Student: What surface of the target does this antibody Fv cover?

Tutor: The target is bacterial small ribosomal subunit protein bS16. The Fv covers a patch of strands and loops beside a helix, where nonpolar and aromatic side chains lie near basic ones. Every structure and outcome here is a computer prediction, not a measurement.

Student: The target sequence is: MVKIRLKRMGKKRKPFYHVVVADARTARDGKIIDKVGTYDPMTTPSTINIDLEKVTTWIKNGAKPTETAKKLIDIAEKAGK

The starting Fv is: VH: EVQLVESGGGLIQPGGSLRLSCVVSGFTVSSYEMSWIRQAPGKGLEWVSVIYRVGITYYADSVKGRFTISRDSSQNTLYLQMNSLRAEDTAVYYCARGPNRFDAWGQGTLVTVSS VL: DIQMTQSPSPLSASVGDRVTITCQASQDIGNDLNWYQQKPGKAPKLLIHDTSKLQAGVPSRFSGSGSGTDFTFTISSLQPEDIATYYCQQHSDVLWTFGGGTKVEIK

The two are predicted to dock like this:
């Protein structure tokens, strides 16, 4: 099973996220299949960059976004097109 | 008009649990980052926890593992579940909108932890 | 944690005086500093964000300046309604910290 999730980057107290596609069965080691965006919660307003074309393709191919990733994708869709 | 109203405070023994509520109006609770900030009697302000609109949460070290922030969009309410309460958790608890600048605040609810 | 040190505390002044409160951060926070006013028995109110930017409806006698580690909050002419405790707050990293507060009293 393949998931779309956030992978935490940055410093301990300066979080930054990659939005990634990963296999749920090996997700504990953090290896990723693809990167589909970024999320910076430290800016005001927060900075969201999502490649919606990539995300749509992965979901069509059976990838499942986590609750957090889905909310981020929904926000990007409303702001984008 | 933006309004935040906290409730659920009271007197509790050490080791006990309480759940605070913050009902918001004038905006949707899930469309903004929301925080809890506390103030011990006669003391300064201390940030406690935040929930981002995407659902990511952070906690002050003093409460991590004991407190849980959450929200319910259908009731437009922010929550703080406080477990394993200690005397040093005694404070007025404010809900506030924001993680970086706190631009709207409730009136606060008092939590007293005493044997 | 980024520690925020305010001075003076407390502060006594007369109506019409220029009041200056300083805030020092334990590390460089750029311009990521806010100022709040808390009147007795009330919730804090955001006055100034990002060092010098006044919130809507805040009187122009309030101002802020500084950068890096040293910040100043000024009331150009103290009014009776300005009796309150003032807090600085950094937002350079996640564990948002406040200064200890400066209580301003009428002399």
């Amino acid at each position: 099973m393949v998931k779309i999730r956030l992978k935490r980057m940055g410093k301990k107290r300066k979080p930054f996220y990659h939005v990634v596609v990963a296999d749920a069965r090996t997700a504990r080691d953090g290896k990723i299949i693809d990167k589909v965006g970024t999320y910076d919660p430290m800016t005001t307003p927060s900075t969201i960059n999502i490649d919606l074309e990539k995300v749509t393709t992965w979901i069509k191919n059976g990838a499942k976004p986590t609750e957090t990733a889905k909310k981020l994708i929904d926000i990007a869709e409303k702001a984008g097109k | 008009e933006v309004q935040l109203v906290e409730s659920g405070g009271g007197l509790i023994q050490p080791g006990g649990s309480l759940r605070l509520s913050c009902v918001v109006s004038g905006f949707t609770v899930s469309s903004y980052e929301m925080s809890w900030i506390r103030q011990a009697p006669g003391k300064g302000l201390e940030w406690v926890s935040v929930i981002y609109r995407v659902g990511i949460t952070y906690y002050a070290d003093s409460v991590k593992g004991r407190f849980t922030i959450s929200r319910d969009s259908s009731q437009n309410t922010l929550y703080l579940q406080m477990n394993s309460l200690r005397a040093e958790d005694t404070a007025v608890y404010y809900c506030a909108r924001g993680p970086n600048r706190f631009d709207a605040w409730g009136q606060g609810t008092l939590v007293t932890v005493s044997s | 944690d980024i520690q925020m040190t305010q001075s003076p505390s407390p502060l006594s002044a007369s109506v019409g005086d220029r009041v200056t409160i300083t805030c020092q951060a334990s590390q460089d926070i750029g311009n990521d500093l806010n100022w709040y006013q808390q009147k007795p028995g009330k919730a804090p109110k955001l006055l100034i964000h990002d060092t010098s930017k006044l919130q809507a409806g805040v009187p122009s006698r309030f101002s802020g300046s500084g950068s890096g580690t040293d910040f100043t909050f000024t009331i150009s002419s103290l009014q009776p309604e300005d009796i309150a405790t003032y807090y600085c707050q950094q937002h350079s990293d996640v564990l948002w910290t406040f200064g200890g507060g400066t209580k301003v009293e009428i002399k």

Numbering is sequential along each chain, with binder residues marked VH or VL and unmarked ones belonging to the target. The first step is VH Tyr52His, where the tyrosine rests against Pro41. What happens?

Tutor: A large predicted loss, with no reliable pose. Histidine is smaller and more polar, so it probably makes a poorer partner for the nonpolar proline ring.

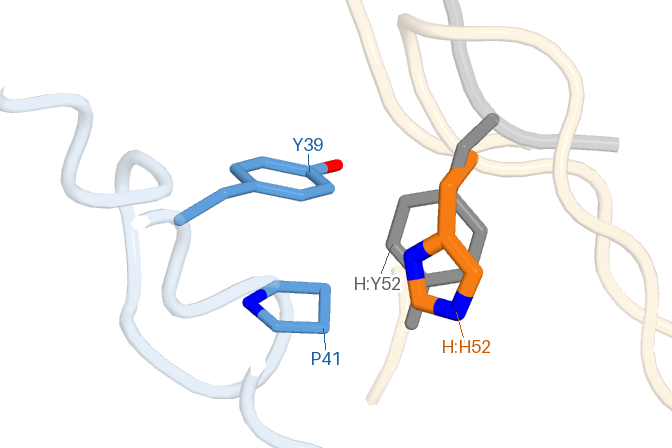
VH Tyr52His near Tyr39 and Pro41, with the old side chain gray, the new one orange and target residues blue. In every panel, a dashed line is a polar contact in that particular model; the text goes by what most predictions agree on, which may be fewer bonds.

Student: Next is VH Ile56Asp. The isoleucine lies against Tyr17, Tyr39 and Thr68.

Tutor: The predicted loss is large, and the Fv cannot be placed with confidence. Putting a charge against two aromatic rings likely costs both hydration and nonpolar contact.

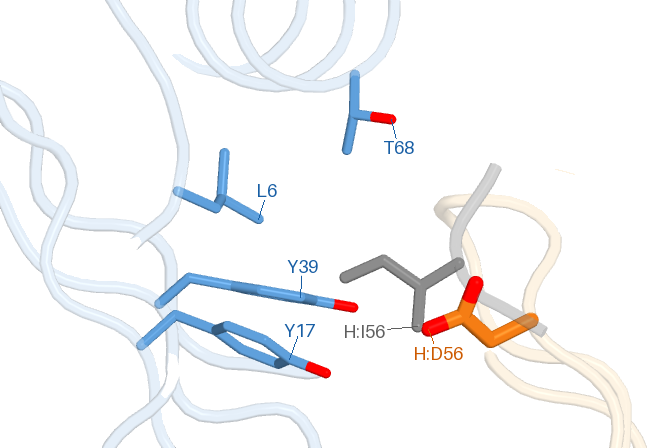
VH Ile56Asp with Leu6, Tyr17, Tyr39 and Thr68.

Student: What about VH Val54Leu? The valine sits among Tyr39, Thr68 and Leu72.

Tutor: That brings a large predicted loss and leaves the pose uncertain. Both side chains are hydrophobic, so shape is the likely issue: leucine reaches farther and may not fit.

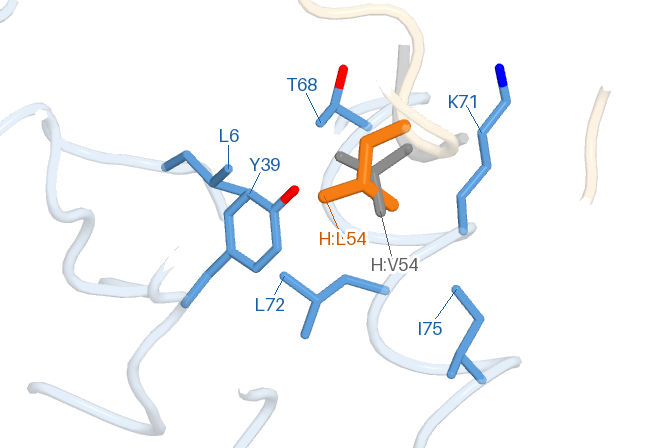
VH Val54Leu among Leu6, Tyr39, Thr68, Lys71, Leu72 and Ile75.

Student: VH Arg101Met replaces an arginine that only grazes Thr44.

Tutor: It is a predicted loss. Methionine grazes Thr44 too, so the contacts don't explain the difference.

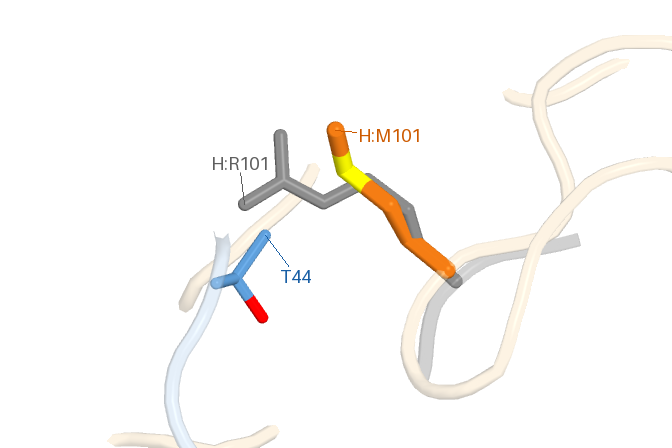
VH Arg101Met beside Thr44.

Student: And VL Ser92Pro? The serine hydrogen-bonds to Lys14 through both its backbone and its side chain.

Tutor: A large predicted loss follows, without a dependable pose. Proline restricts the backbone and has no amide hydrogen, which may distort CDR-L3.

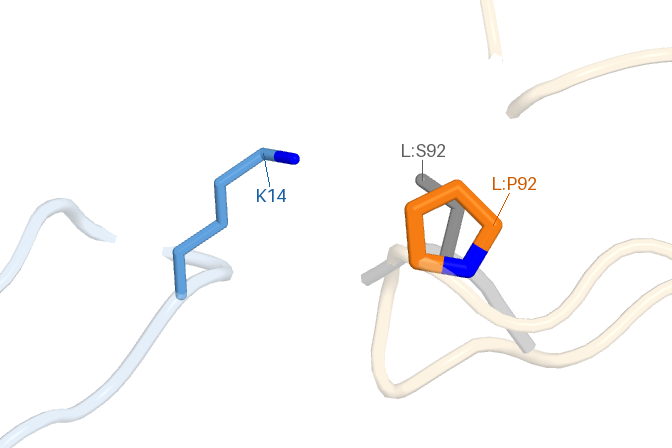
VL Ser92Pro beside Lys14.

Student: Next door is VL Asp93Glu, where the aspartate leans on Arg13.

Tutor: This is a predicted gain, and it becomes the running best. Glutamate touches both Arg13 and Lys14, although VL Ser92 gives up its hydrogen bonds to Lys14. The extra methylene plausibly helps the acid reach along this basic loop.

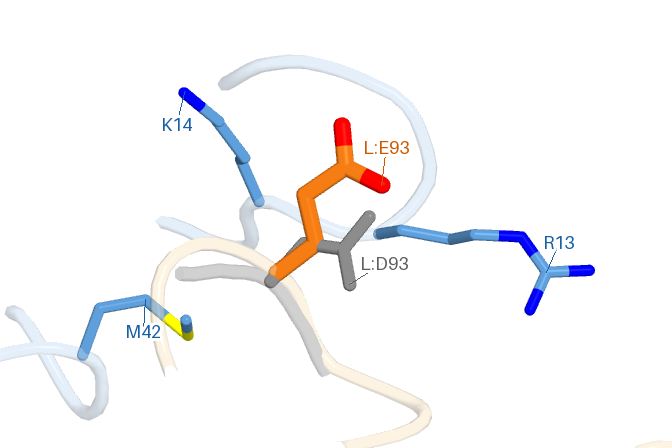
VL Asp93Glu with Arg13, Lys14 and Met42.

Student: On that design, how does VH Asn100Glu fare? The asparagine hydrogen-bonds to Thr44 and to the backbone of Met42 and Thr43.

Tutor: It gives a large predicted loss, and no trustworthy pose emerges. Asparagine's amide can donate hydrogen bonds to backbone carbonyls, whereas the longer, charged glutamate cannot, which may be why.

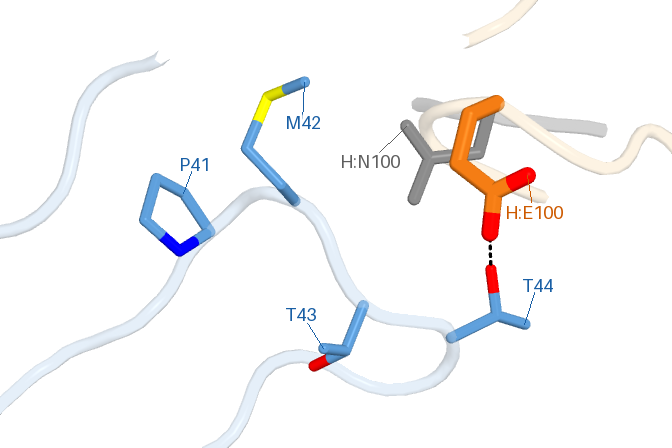
VH Asn100Glu near Pro41, Met42, Thr43 and Thr44.

Student: Then comes VL Val94Leu. The valine makes a backbone-to-backbone hydrogen bond with Arg13 and nestles against Arg13, Pro15 and Met42.

Tutor: The result is a predicted gain, so the running best now carries VL Asp93Glu + Val94Leu. Leucine keeps all those contacts, and VL Trp96 now meets Met42. A slightly larger aliphatic side chain seems to fill this space better.

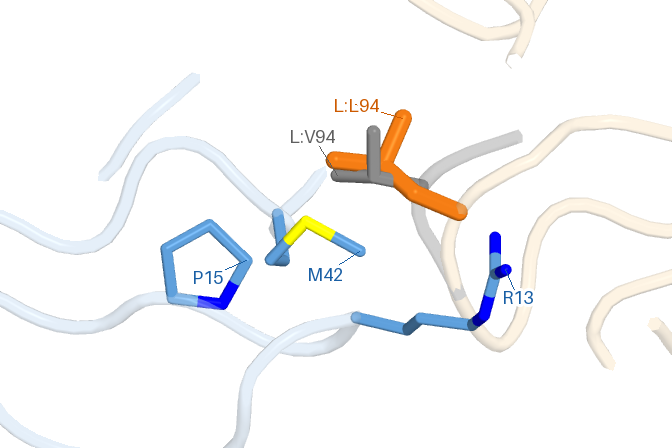
VL Val94Leu with Arg13, Pro15 and Met42.

Student: What of VH Asn100Ser? In the running best, the asparagine bonds to Thr44 and the Met42 backbone.

Tutor: The predictions show a large loss and no convincing pose. Serine can donate a hydrogen bond but is probably too short. Together with glutamate, it suggests that both length and the amide matter.

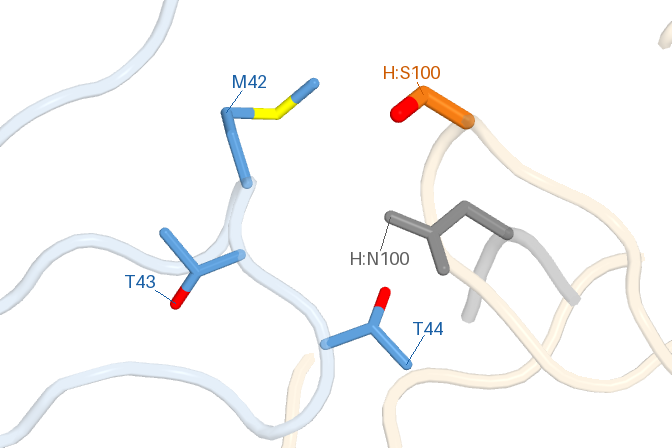
VH Asn100Ser near Met42, Thr43 and Thr44.

Student: VL Leu94Trp changes the leucine that touches Arg13, Pro15 and Met42.

Tutor: Here the predicted loss is large. Tryptophan keeps the backbone bond to Arg13 and adds another hydrogen bond to it, but loses Pro15 and Met42. The salt bridge from VH Asp61 to Arg13 goes too. The indole is probably too bulky to sit where leucine does.

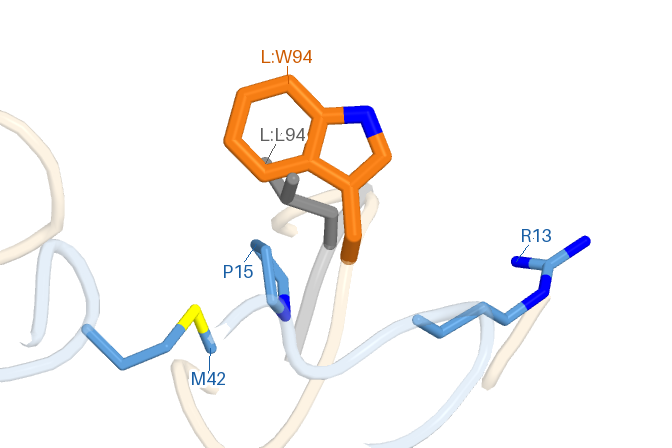
VL Leu94Trp with Arg13, Pro15 and Met42.

Student: And VL Leu94Glu, replacing the same leucine with the same three neighbors?

Tutor: A predicted loss. Glutamate forms a salt bridge with Arg8 and holds on to Arg13 and Pro15, but not Met42. VH contacts also shift, with new hydrogen bonds to Tyr39 and Ser46, while VH Ile56 leaves Tyr39 and Thr68. The new polar contacts apparently don't repay the lost packing.

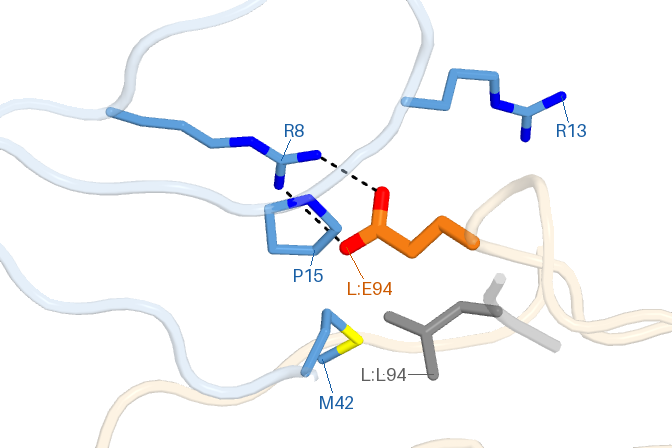
VL Leu94Glu with Arg8, Arg13, Pro15 and Met42.

Student: In VH Tyr58Arg, the tyrosine covers Pro15 and hydrogen-bonds to Tyr17. What follows?

Tutor: A large predicted loss. Arginine makes neither contact and puts its positive charge near Arg8, while other contacts rearrange. Repulsion and the missing ring probably both contribute.

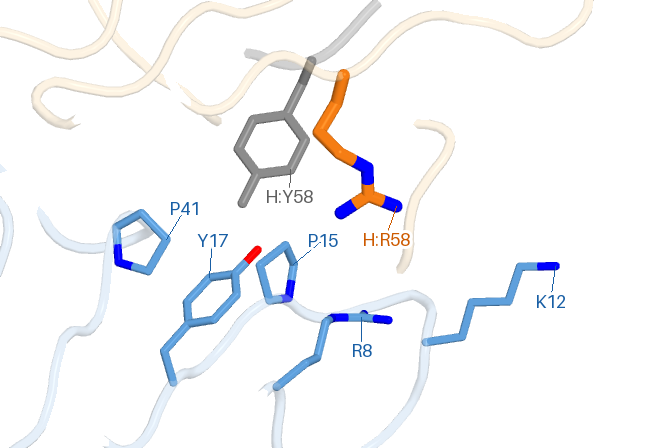
VH Tyr58Arg with Arg8, Lys12, Pro15, Tyr17 and Pro41.

Student: How about VL Ser92Gly? By now the serine only brushes Lys14 and Met42.

Tutor: The prediction is essentially unchanged, and serine stays. Glycine brushes the same residues. The hydroxyl seems dispensable here, which fits the idea that proline's trouble lies in the backbone.

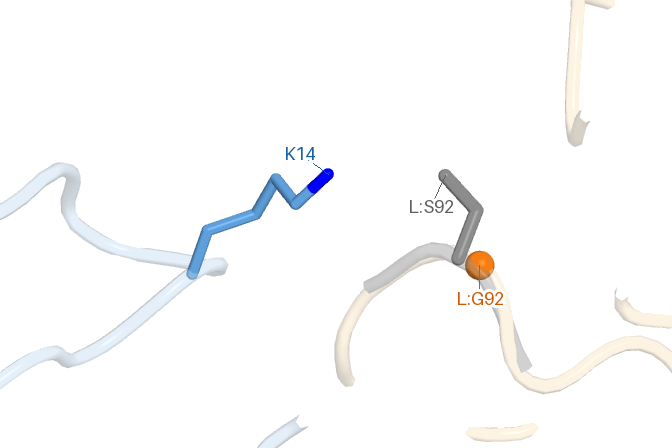
VL Ser92Gly beside Lys14.

Student: Next, VH Tyr52Arg. The tyrosine now both rests on Pro41 and hydrogen-bonds to its backbone.

Tutor: That produces a large predicted loss. The Fv adopts a different pose, in which arginine forms a salt bridge with Asp74 and touches Glu77. A charged group likely suits the Pro41 surface poorly, and a salt bridge elsewhere doesn't compensate.

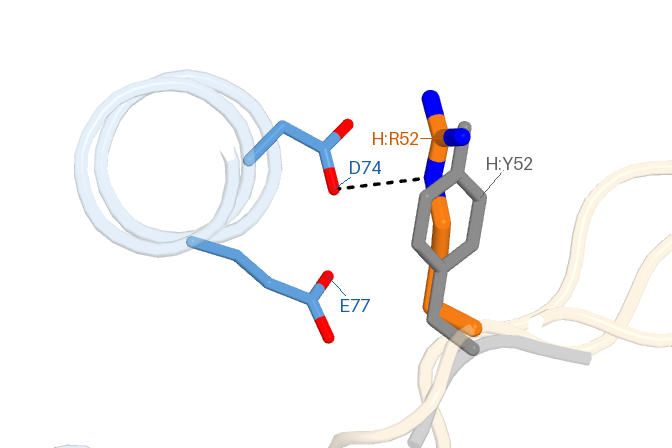
VH Tyr52Arg with Asp74 and Glu77, the old binder laid onto the new pose.

Student: And VH Tyr52Leu, replacing that same tyrosine on Pro41?

Tutor: It earns a predicted gain and joins the running best. Leucine stays against Pro41 without the hydrogen bond. New hydrogen bonds link VH Glu33 to Tyr39, VH Arg53 to Ser46 and VH Tyr58 to Arg8. Meanwhile VH Ile56 loses Tyr39, VH Asp61 loses its salt bridge to Arg13, and VH Asn100 its bond to Thr44. Alongside histidine and arginine, this suggests that nonpolar contact is what counts, and that a compact side chain lets its neighbors settle.

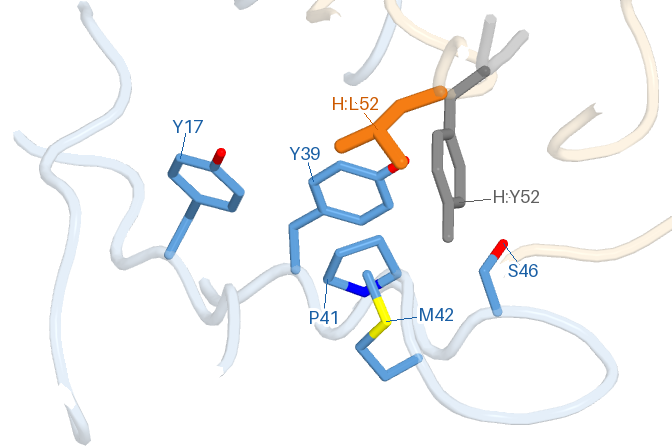
VH Tyr52Leu with Tyr17, Tyr39, Pro41, Met42 and Ser46.

Student: VH Pro99Glu alters a proline that lies against Met42.

Tutor: The outcome is a large predicted loss. Glutamate only skims Pro15, Pro41 and Met42, though VL Asp1 gains a salt bridge with Arg13. The mutation probably sacrifices both nonpolar contact and the stiffness proline lends CDR-H3.

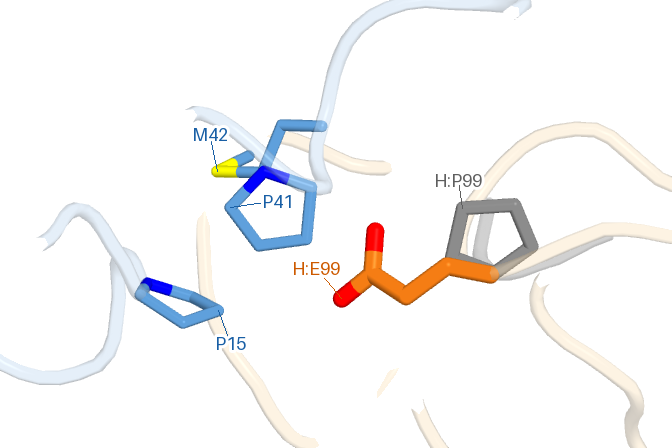
VH Pro99Glu near Pro15, Pro41 and Met42.

Student: Which design is best overall?

Tutor: The one with VH Tyr52Leu and VL Asp93Glu + Val94Leu. It is a large predicted gain over the start, with a moderately confident interface.

Its sequence is: VH: EVQLVESGGGLIQPGGSLRLSCVVSGFTVSSYEMSWIRQAPGKGLEWVSVILRVGITYYADSVKGRFTISRDSSQNTLYLQMNSLRAEDTAVYYCARGPNRFDAWGQGTLVTVSS VL: DIQMTQSPSPLSASVGDRVTITCQASQDIGNDLNWYQQKPGKAPKLLIHDTSKLQAGVPSRFSGSGSGTDFTFTISSLQPEDIATYYCQQHSELLWTFGGGTKVEIK

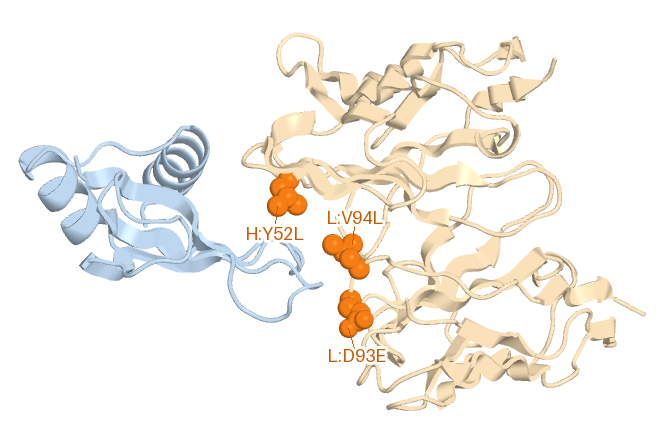
The whole final complex, with the target pale blue, the binder pale orange and the side chains that differ from the start as orange spheres.

Student: So what does this target want from a binder?

Tutor: The predictions favor closely fitted nonpolar side chains: leucine at VH 52 on Pro41, valine at VH 54 between Tyr39 and the helix, isoleucine at VH 56 on Tyr17, proline at VH 99 on Met42, and leucine at VL 94 against Arg13 and Pro15.

Among polar contacts, they favor VH Tyr58, which covers Pro15 and bonds to Arg8 and Tyr17, and the amide of VH Asn100 at the Met42 backbone. Acids suit the basic loop, where VL Glu93 pairs with Arg13 and VL Asp32 with Lys14 in the final model, though the latter position is untested. Arginine is preferred over methionine at VH 101, for unclear reasons.

They disfavor charges at the nonpolar positions, even when a salt bridge forms, as well as histidine at VH 52, a positive charge near Arg8, leucine at VH 54, tryptophan at VL 94 and proline at VL 92.